# Side-chain replacements in a minibinder against a Paraglaciecola N-acetyltransferase domain

A tryptophan on a β-strand marked the binding site on the target, an N-acetyltransferase domain-containing protein from Paraglaciecola. The site also included a strand tyrosine, a helical phenylalanine and a loop with backbone groups available for hydrogen bonding.

Target sequence: MIRNPVTIAPLVEEDIVAVQALTVKPFQEIFAGPSVDLLAGPEAGFSVHVIKKQGTVVGMFRVDTRFHFGLAFALADTPGIRSFIIDKNKQGQGLGTEASRMMPSYLRGIIPMARGVYMLVNVNNQGAYKSCFSGGWADTGEKYTLGHTGPQHILWMPLR

Starting sequence of the 79-residue minibinder: MIEERLKRWKELSKEEILELLKELDPEVAELLEGVDASIFSDEEIERMVRQARVGLARGGSKNPNAFAGLKHVIERKLQ

Predicted complex (target, then binder):
Amino acid sequence: MIRNPVTIAPLVEEDIVAVQALTVKPFQEIFAGPSVDLLAGPEAGFSVHVIKKQGTVVGMFRVDTRFHFGLAFALADTPGIRSFIIDKNKQGQGLGTEASRMMPSYLRGIIPMARGVYMLVNVNNQGAYKSCFSGGWADTGEKYTLGHTGPQHILWMPLR
Amino acid sequence: MIEERLKRWKELSKEEILELLKELDPEVAELLEGVDASIFSDEEIERMVRQARVGLARGGSKNPNAFAGLKHVIERKLQ
Repeated sequence: MIRNPVTIAPLVEEDIVAVQALTVKPFQEIFAGPSVDLLAGPEAGFSVHVIKKQGTVVGMFRVDTRFHFGLAFALADTPGIRSFIIDKNKQGQGLGTEASRMMPSYLRGIIPMARGVYMLVNVNNQGAYKSCFSGGWADTGEKYTLGHTGPQHILWMPLR
Repeated sequence: MIEERLKRWKELSKEEILELLKELDPEVAELLEGVDASIFSDEEIERMVRQARVGLARGGSKNPNAFAGLKHVIERKLQ
């Protein structure tokens, strides 16, 4: 059992500066996929979530409840994780794996109707893939090839 | 034993493969109950077998998410 595991919570005002600091580190884009403005006003269906270790922001991700729109591989009404970022200065410590392990219980509370959640990981990002797989994500065995950054693994995390 | 049969899956009919997959997990068995094996293409069968073998390598029934990938392939087909 991991003592003092990471925690996940919705973005609150007190964390904004720390989250913005995550988005200025280019290496994090490779780990979590293409960069987006994490604090841009959401279209309906986006939300921002913060990952903390002992009170310190160590990462973030976005939940996109409209993830399935236009994606032939996706189950209907199925959300996805976007911009899964771990602070580059804290990578290599298993935090991505820890966060992935905490996601099912957290996500069941915020998207209770979802059967599961998707995430795309570029095939060139073996570190992110290994962290997610170790954290409980399943590899569907399919690749998404229509994106701008080359082939991506399609990962699946069941929630119920 | 089931792992050895899955390694030789090309020697099996689609129906035989589905019966093997049902033995792996109760939810897989429920999903495939009454399903005509001919609805799956050869590529889909290969993907399902590959997912089953990944699940066994991940700990099989001792890991609650071992067969999540297999269930996803099936659910997507039956959607």

All structures and binding effects described here were predicted by computation, and none was measured in an experiment.

The starting binder met the target mainly through two helices, with R47, Q51 and R58 on helix 4 and A68, H72 and R76 on helix 5. Each variant was made from, and compared with, the working design, meaning the best design up to that point.

## A68S/R76V

The predicted effect of A68S/R76V was a far looser hold on the target. Binder A68 had rested against target P158, while binder R76 had touched target F73 and formed a salt bridge with target E142. Valine cannot keep that bridge, and serine adds polarity at a nonpolar contact. The variant could not be placed reliably on the target, and either replacement may have been responsible.

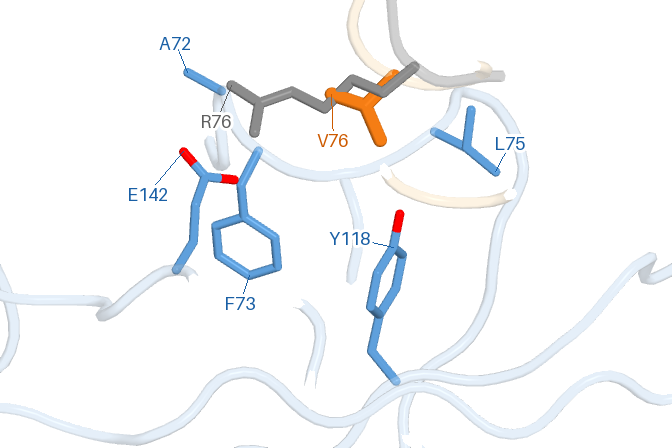
R76V is shown near target A72, F73, L75, Y118 and E142, with the old side chain gray, the new one orange and target residues blue. Throughout, dashed lines are the polar contacts of just the one model drawn; only those that persist from model to model count as bonds in the text.

## R58Q/E75Q

With R58Q/E75Q, the modelled association deteriorated sharply. Binder R58 had hydrogen-bonded to the backbone of target F133 and W137, whereas binder E75 had only grazed target L75 and R115. No dependable complex emerged. The shorter glutamine may have fallen short of that backbone, although its effect was not isolated.

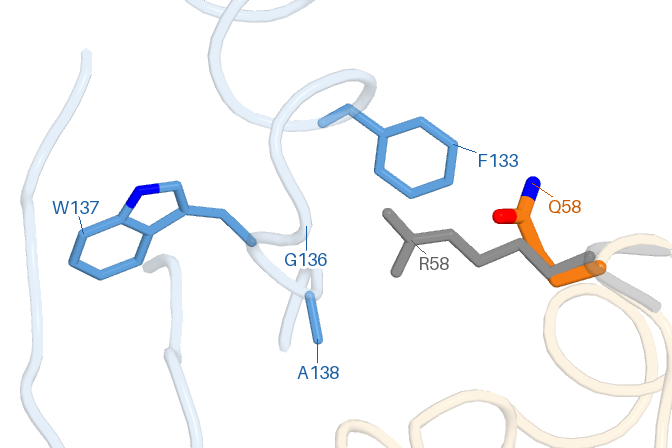
R58Q is shown with target F133, G136, W137 and A138.

## H72N/Q79V

H72N/Q79V left predicted binding far below that of the working design. Binder H72 had nestled among target L75, Y118, T140 and W156, with a hydrogen bond to Y118. Binder Q79, at the chain end, had touched target L75 and bonded to the backbone of target A76. Losing either the ring or the terminal hydrogen bond could explain why the binding mode became uncertain.

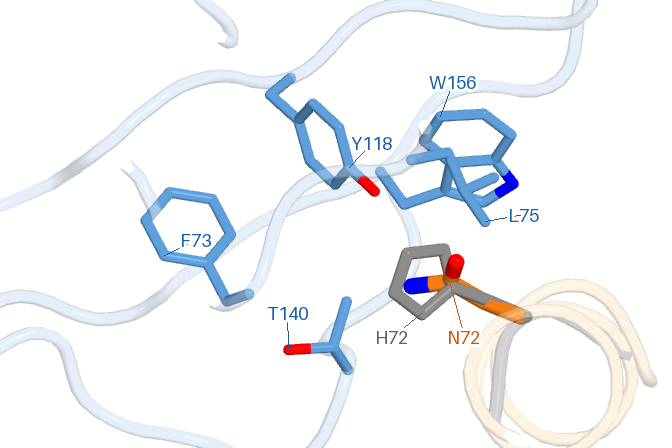
H72N, overlaid on the earlier design's pose, is shown with target F73, L75, Y118, T140 and W156.

## R58F

Variant R58F had much lower predicted affinity than the working design, and no well-defined bound position. Phenylalanine could in principle lie against target F133, as arginine had, but its ring cannot donate hydrogen bonds to the target backbone. This single replacement suggested that the starting interface depended on those bonds.

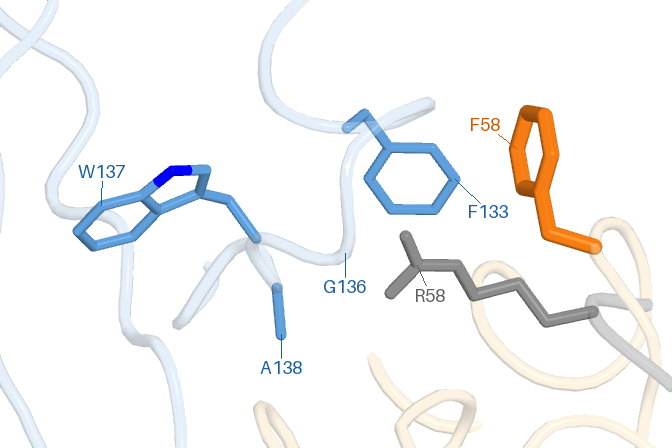
R58F is shown with target F133, G136, W137 and A138.

## Q51N/R58Y

The pair Q51N/R58Y greatly underperformed the working design in the predictions. Binder Q51 had hydrogen-bonded to the backbone of target D139 and T140. Asparagine offers the same amide with less reach, and tyrosine cannot reproduce arginine's array of donors. Both of these backbone attachments may have suffered, but the complex was too uncertain to show it.

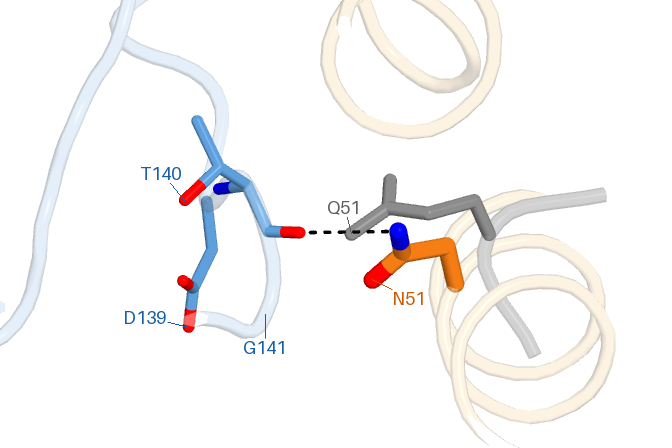
Q51N is shown with target D139, T140 and G141.

## Q51D

The computed effect of Q51D was a looser hold on the target, without a trustworthy bound arrangement. Aspartate is shorter than glutamine and lacks its hydrogen-bond donor. It would also put a negative charge close to target D139, probably a poor match for this acidic stretch.

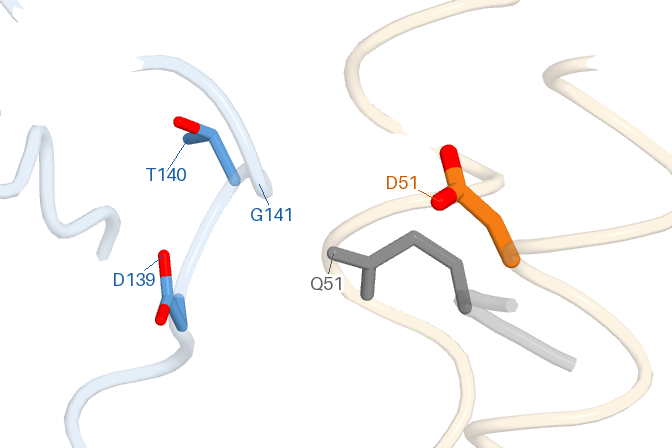
Q51D is shown with target D139, T140 and G141.

## N65D/A68S

With N65D/A68S, the predicted association deteriorated severely. Binder N65, in the loop before helix 5, had brushed target G136 and P158, and binder A68 had packed against the same proline. Added charge or polarity may have been costly to bury there, but the variant's placement was unresolved.

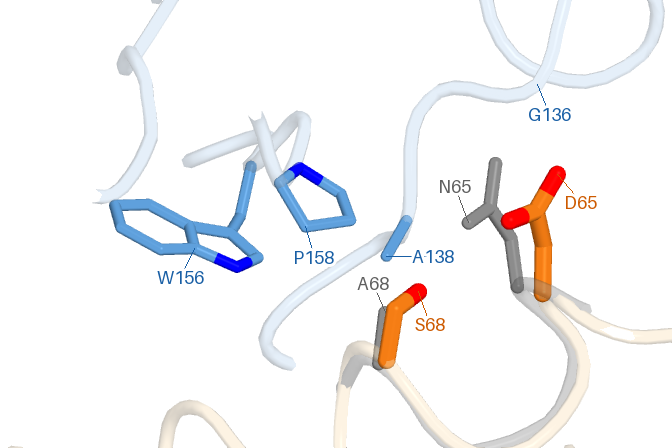
A68S and N65D are shown with target G136, A138, W156 and P158.

## R58N/H72Y

R58N/H72Y greatly weakened modelled binding relative to the working design, and no credible complex was obtained. Asparagine probably could not reach the target backbone at F133 and W137. Tyrosine may also have been too large for the space binder H72 had occupied beside target Y118 and W156.

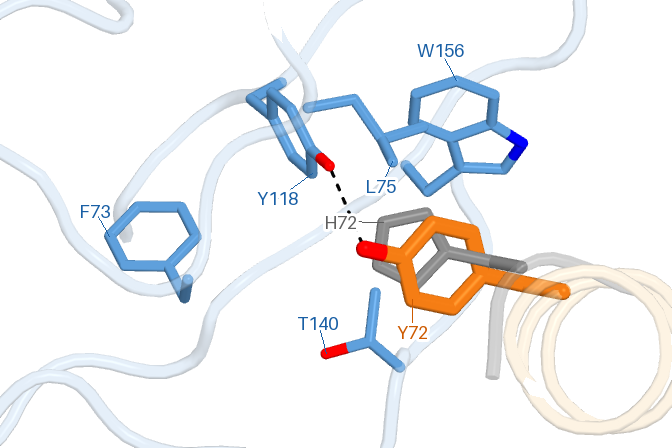
H72Y is shown with target F73, L75, Y118, T140 and W156.

## R58W/A68S

Variant R58W/A68S had far lower computed affinity than the working design. It exchanged the binder's backbone-bonding arginine for a bulky ring and again introduced a hydroxyl where alanine had met target P158. Its contacts could not be assigned with confidence, and the starting sequence remained the working design.

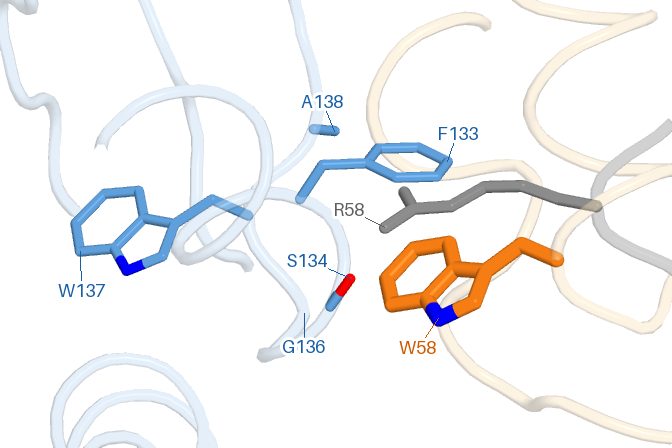
R58W is shown with target F133, S134, G136, W137 and A138.

## I45V/E75Y

The pair I45V/E75Y was predicted to outperform the working design and was carried forward. Where glutamate had made only glancing contact, binder Y75 packed against target L75, R115 and W156, and binder R76 gained contact with target L75. Binder position 45 had no consistent target contact before or after. Coverage of this patch by the aromatic ring was the likelier cause, although the replacements were not tested separately.

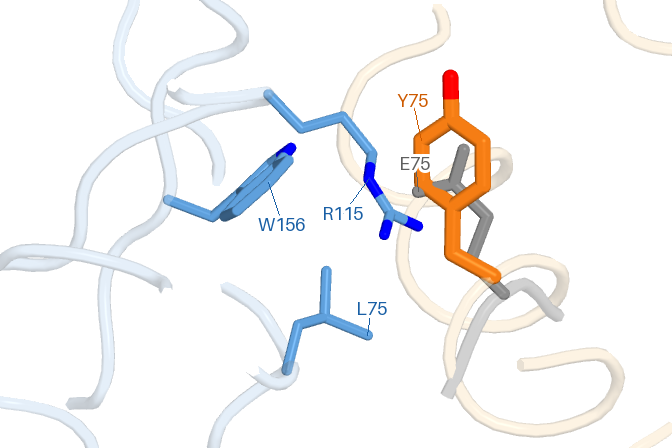
E75Y is shown with target L75, R115 and W156.

## N65Q/Y75H

The expected effect of N65Q/Y75H was a looser hold on the target. Binder H75 kept contact with target L75 but lost target R115 and W156, while binder Q65 settled against target P158, which asparagine had only skimmed. The smaller ring may have covered too little surface, though the loop replacement could also have contributed.

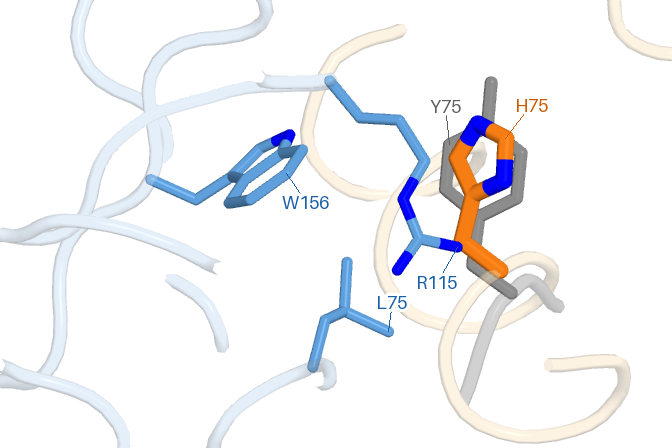
Y75H is shown with target L75, R115 and W156.

## Q51I

With Q51I, the modelled association improved, and the replacement was kept. Isoleucine gave up glutamine's hydrogen bonds to the backbone of target D139 and T140 and instead packed against T140. Binder R47 gained contact with target G141, binder R50 bonded to that glycine's backbone, and binder V73 met target T140. Binder H72 and Q79 lost target L75, and binder Y75 lost target W156. A branched nonpolar side chain apparently seated helix 4 better against the loop, outweighing those losses.

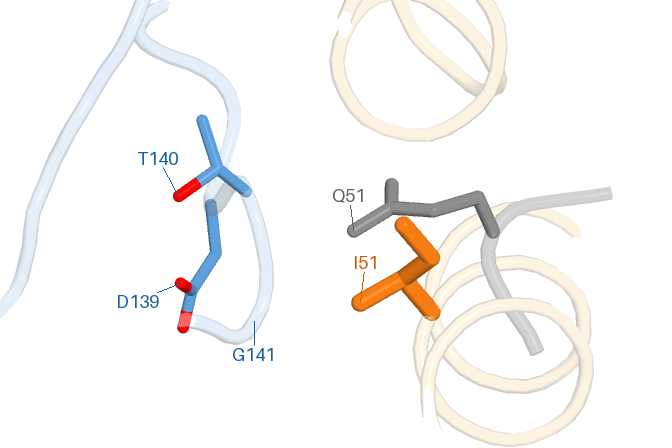
Q51I is shown with target D139, T140 and G141.

## N65M/A68W

N65M/A68W made predicted binding much poorer than in the working design, with no reliable binding mode. Binder N65 had by then formed a hydrogen bond to the backbone of target G136, which methionine could not replace. Tryptophan may also have been too bulky for the place where binder A68 met target P158.

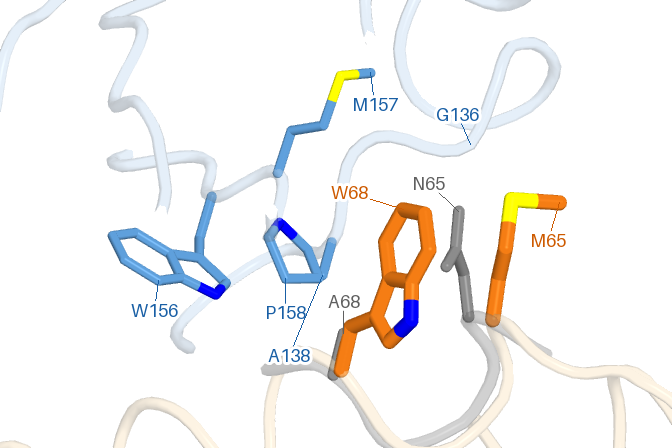
A68W and N65M are shown with target G136, A138, W156, M157 and P158.

## R47S/H72F

Variant R47S/H72F had far lower predicted affinity than the working design, and its position on the target was uncertain. Serine was probably too short to maintain binder R47's contact with target G141. Phenylalanine preserved a ring at binder position 72 but could not hydrogen-bond to target Y118. Either loss may have mattered.

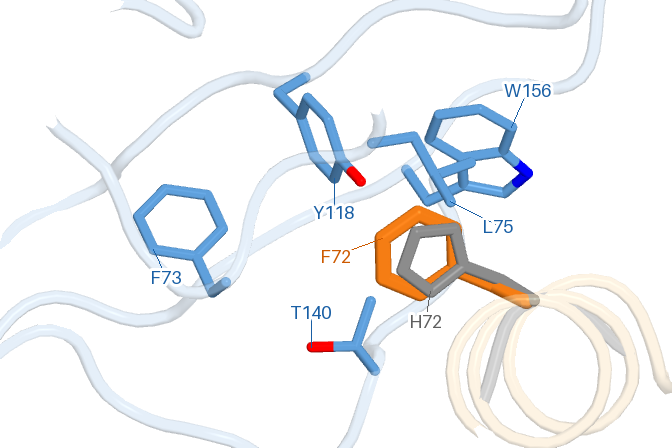
H72F, overlaid on the earlier design's pose, is shown with target F73, L75, Y118, T140 and W156.

## K14R/K71E

The pair K14R/K71E outperformed the working design in the predictions and replaced it. Neither binder position, on helices 2 and 5 respectively, touched the target consistently before or after. Elsewhere, binder I51 gained target G141, binder R58 gained target Y129, and binder N63 bonded to the backbone of target F133, while binder V73 lost target T140. Contacts at the replaced positions did not explain the improvement.

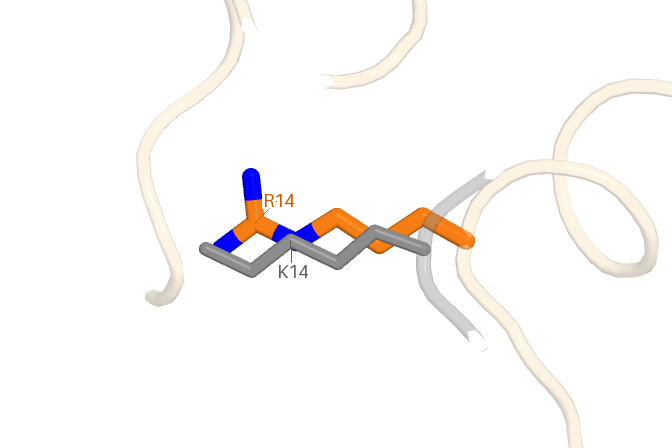
K14R is shown, with no target residue close enough to be drawn.

## R58L/Y75F

R58L/Y75F left the predicted hold on the target neither clearly tighter nor looser, and was not adopted. Binder L58 retained target F133 but lost target Y129, and binder F75 lay against target R115 as tyrosine had. Binder R58 no longer made its original backbone hydrogen bonds in the working design, which may explain why it could now be replaced.

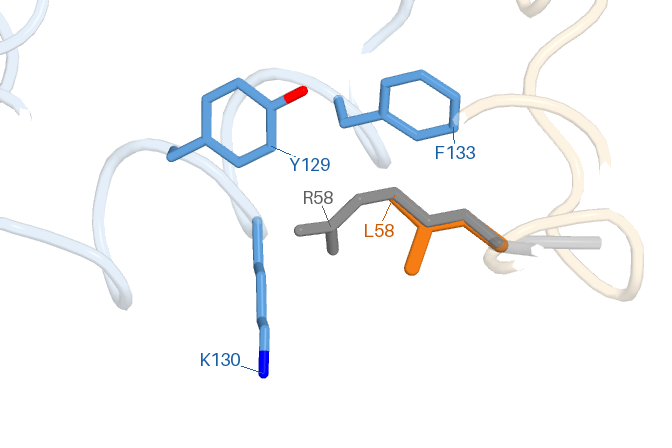
R58L is shown with target Y129, K130 and F133.

## R47Q/A66R

With R47Q/A66R, the computed association improved, and both replacements were retained. Binder Q47 traded the salt bridge with target E142 for a hydrogen bond, stayed against target G141 and added a bond to the backbone of target T140. Binder R66 touched target F133, as alanine had, and binder S61 joined it there. The amide's fit to the loop or fuller enclosure of the phenylalanine could account for the gain.

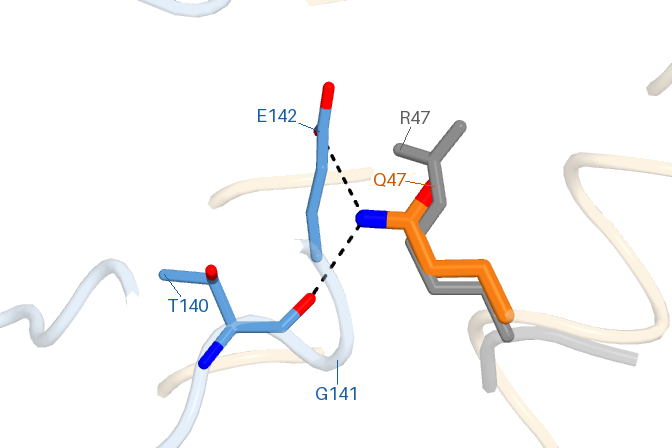
R47Q is shown with target T140, G141 and E142.

## V54A

V54A weakened predicted binding relative to the working design. Binder V54, on helix 4, had only lightly touched target Y129, F133 and D139. Alanine made no lasting contact, and binder S61 lost its packing against target F133. The valine may therefore have filled space that supported the neighbouring contacts.

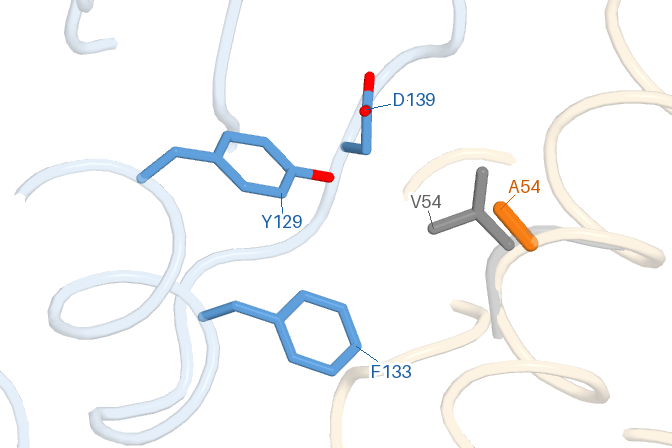
V54A is shown with target Y129, F133 and D139.

## R58F/S61T

The pair R58F/S61T was predicted to underperform the working design. Binder F58 kept target F133 but lost target Y129, and binder T61 lacked serine's contact with target F133. Because R58L/Y75F had lost the same tyrosine contact without evident cost, the rigid ring or the branched threonine seemed the more likely cause.

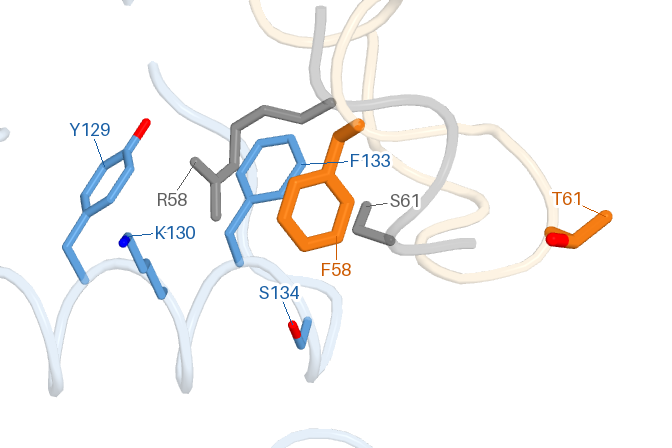
R58F and S61T are shown with target Y129, K130, F133 and S134.

## The final design and the target's preferences

The best design overall carried K14R/I45V/R47Q/Q51I/A66R/K71E/E75Y. It was predicted to bind far better than the starting design, with a confidently modelled interface.

Final sequence: MIEERLKRWKELSREEILELLKELDPEVAELLEGVDASIFSDEEVEQMVRIARVGLARGGSKNPNRFAGLEHVIYRKLQ

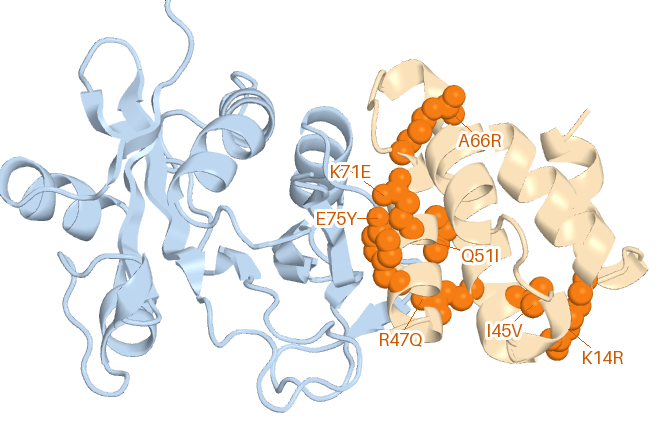
The final complex is shown with the target pale blue, the binder pale orange and the side chains that differ from the start as orange spheres.

Along target T140 to E142, the predictions favored backbone hydrogen bonds combined with nonpolar packing, supplied by binder Q47, R50 and I51. On helix 5, they favored histidine at binder position 72 against target Y118 and W156, a six-membered aromatic ring at binder position 75 against target R115, and arginine at binder position 76 paired with target E142. Binder N65 and the small A68 suited target G136 and P158. Support for most of these choices came from paired replacements.

Around target F133, the predictions favored enclosure by binder R58, S61, N63 and R66, supported by V54. Arginine was the safest choice at binder position 58, although leucine was tolerated in one pair after binder N63 had bonded to the nearby target backbone. Single replacements argued against aspartate at binder position 51, alanine at 54 and phenylalanine at 58. Paired ones, with less certainty, argued against serine or tryptophan at binder position 68 and against giving up binder S61, N65, H72 or R76.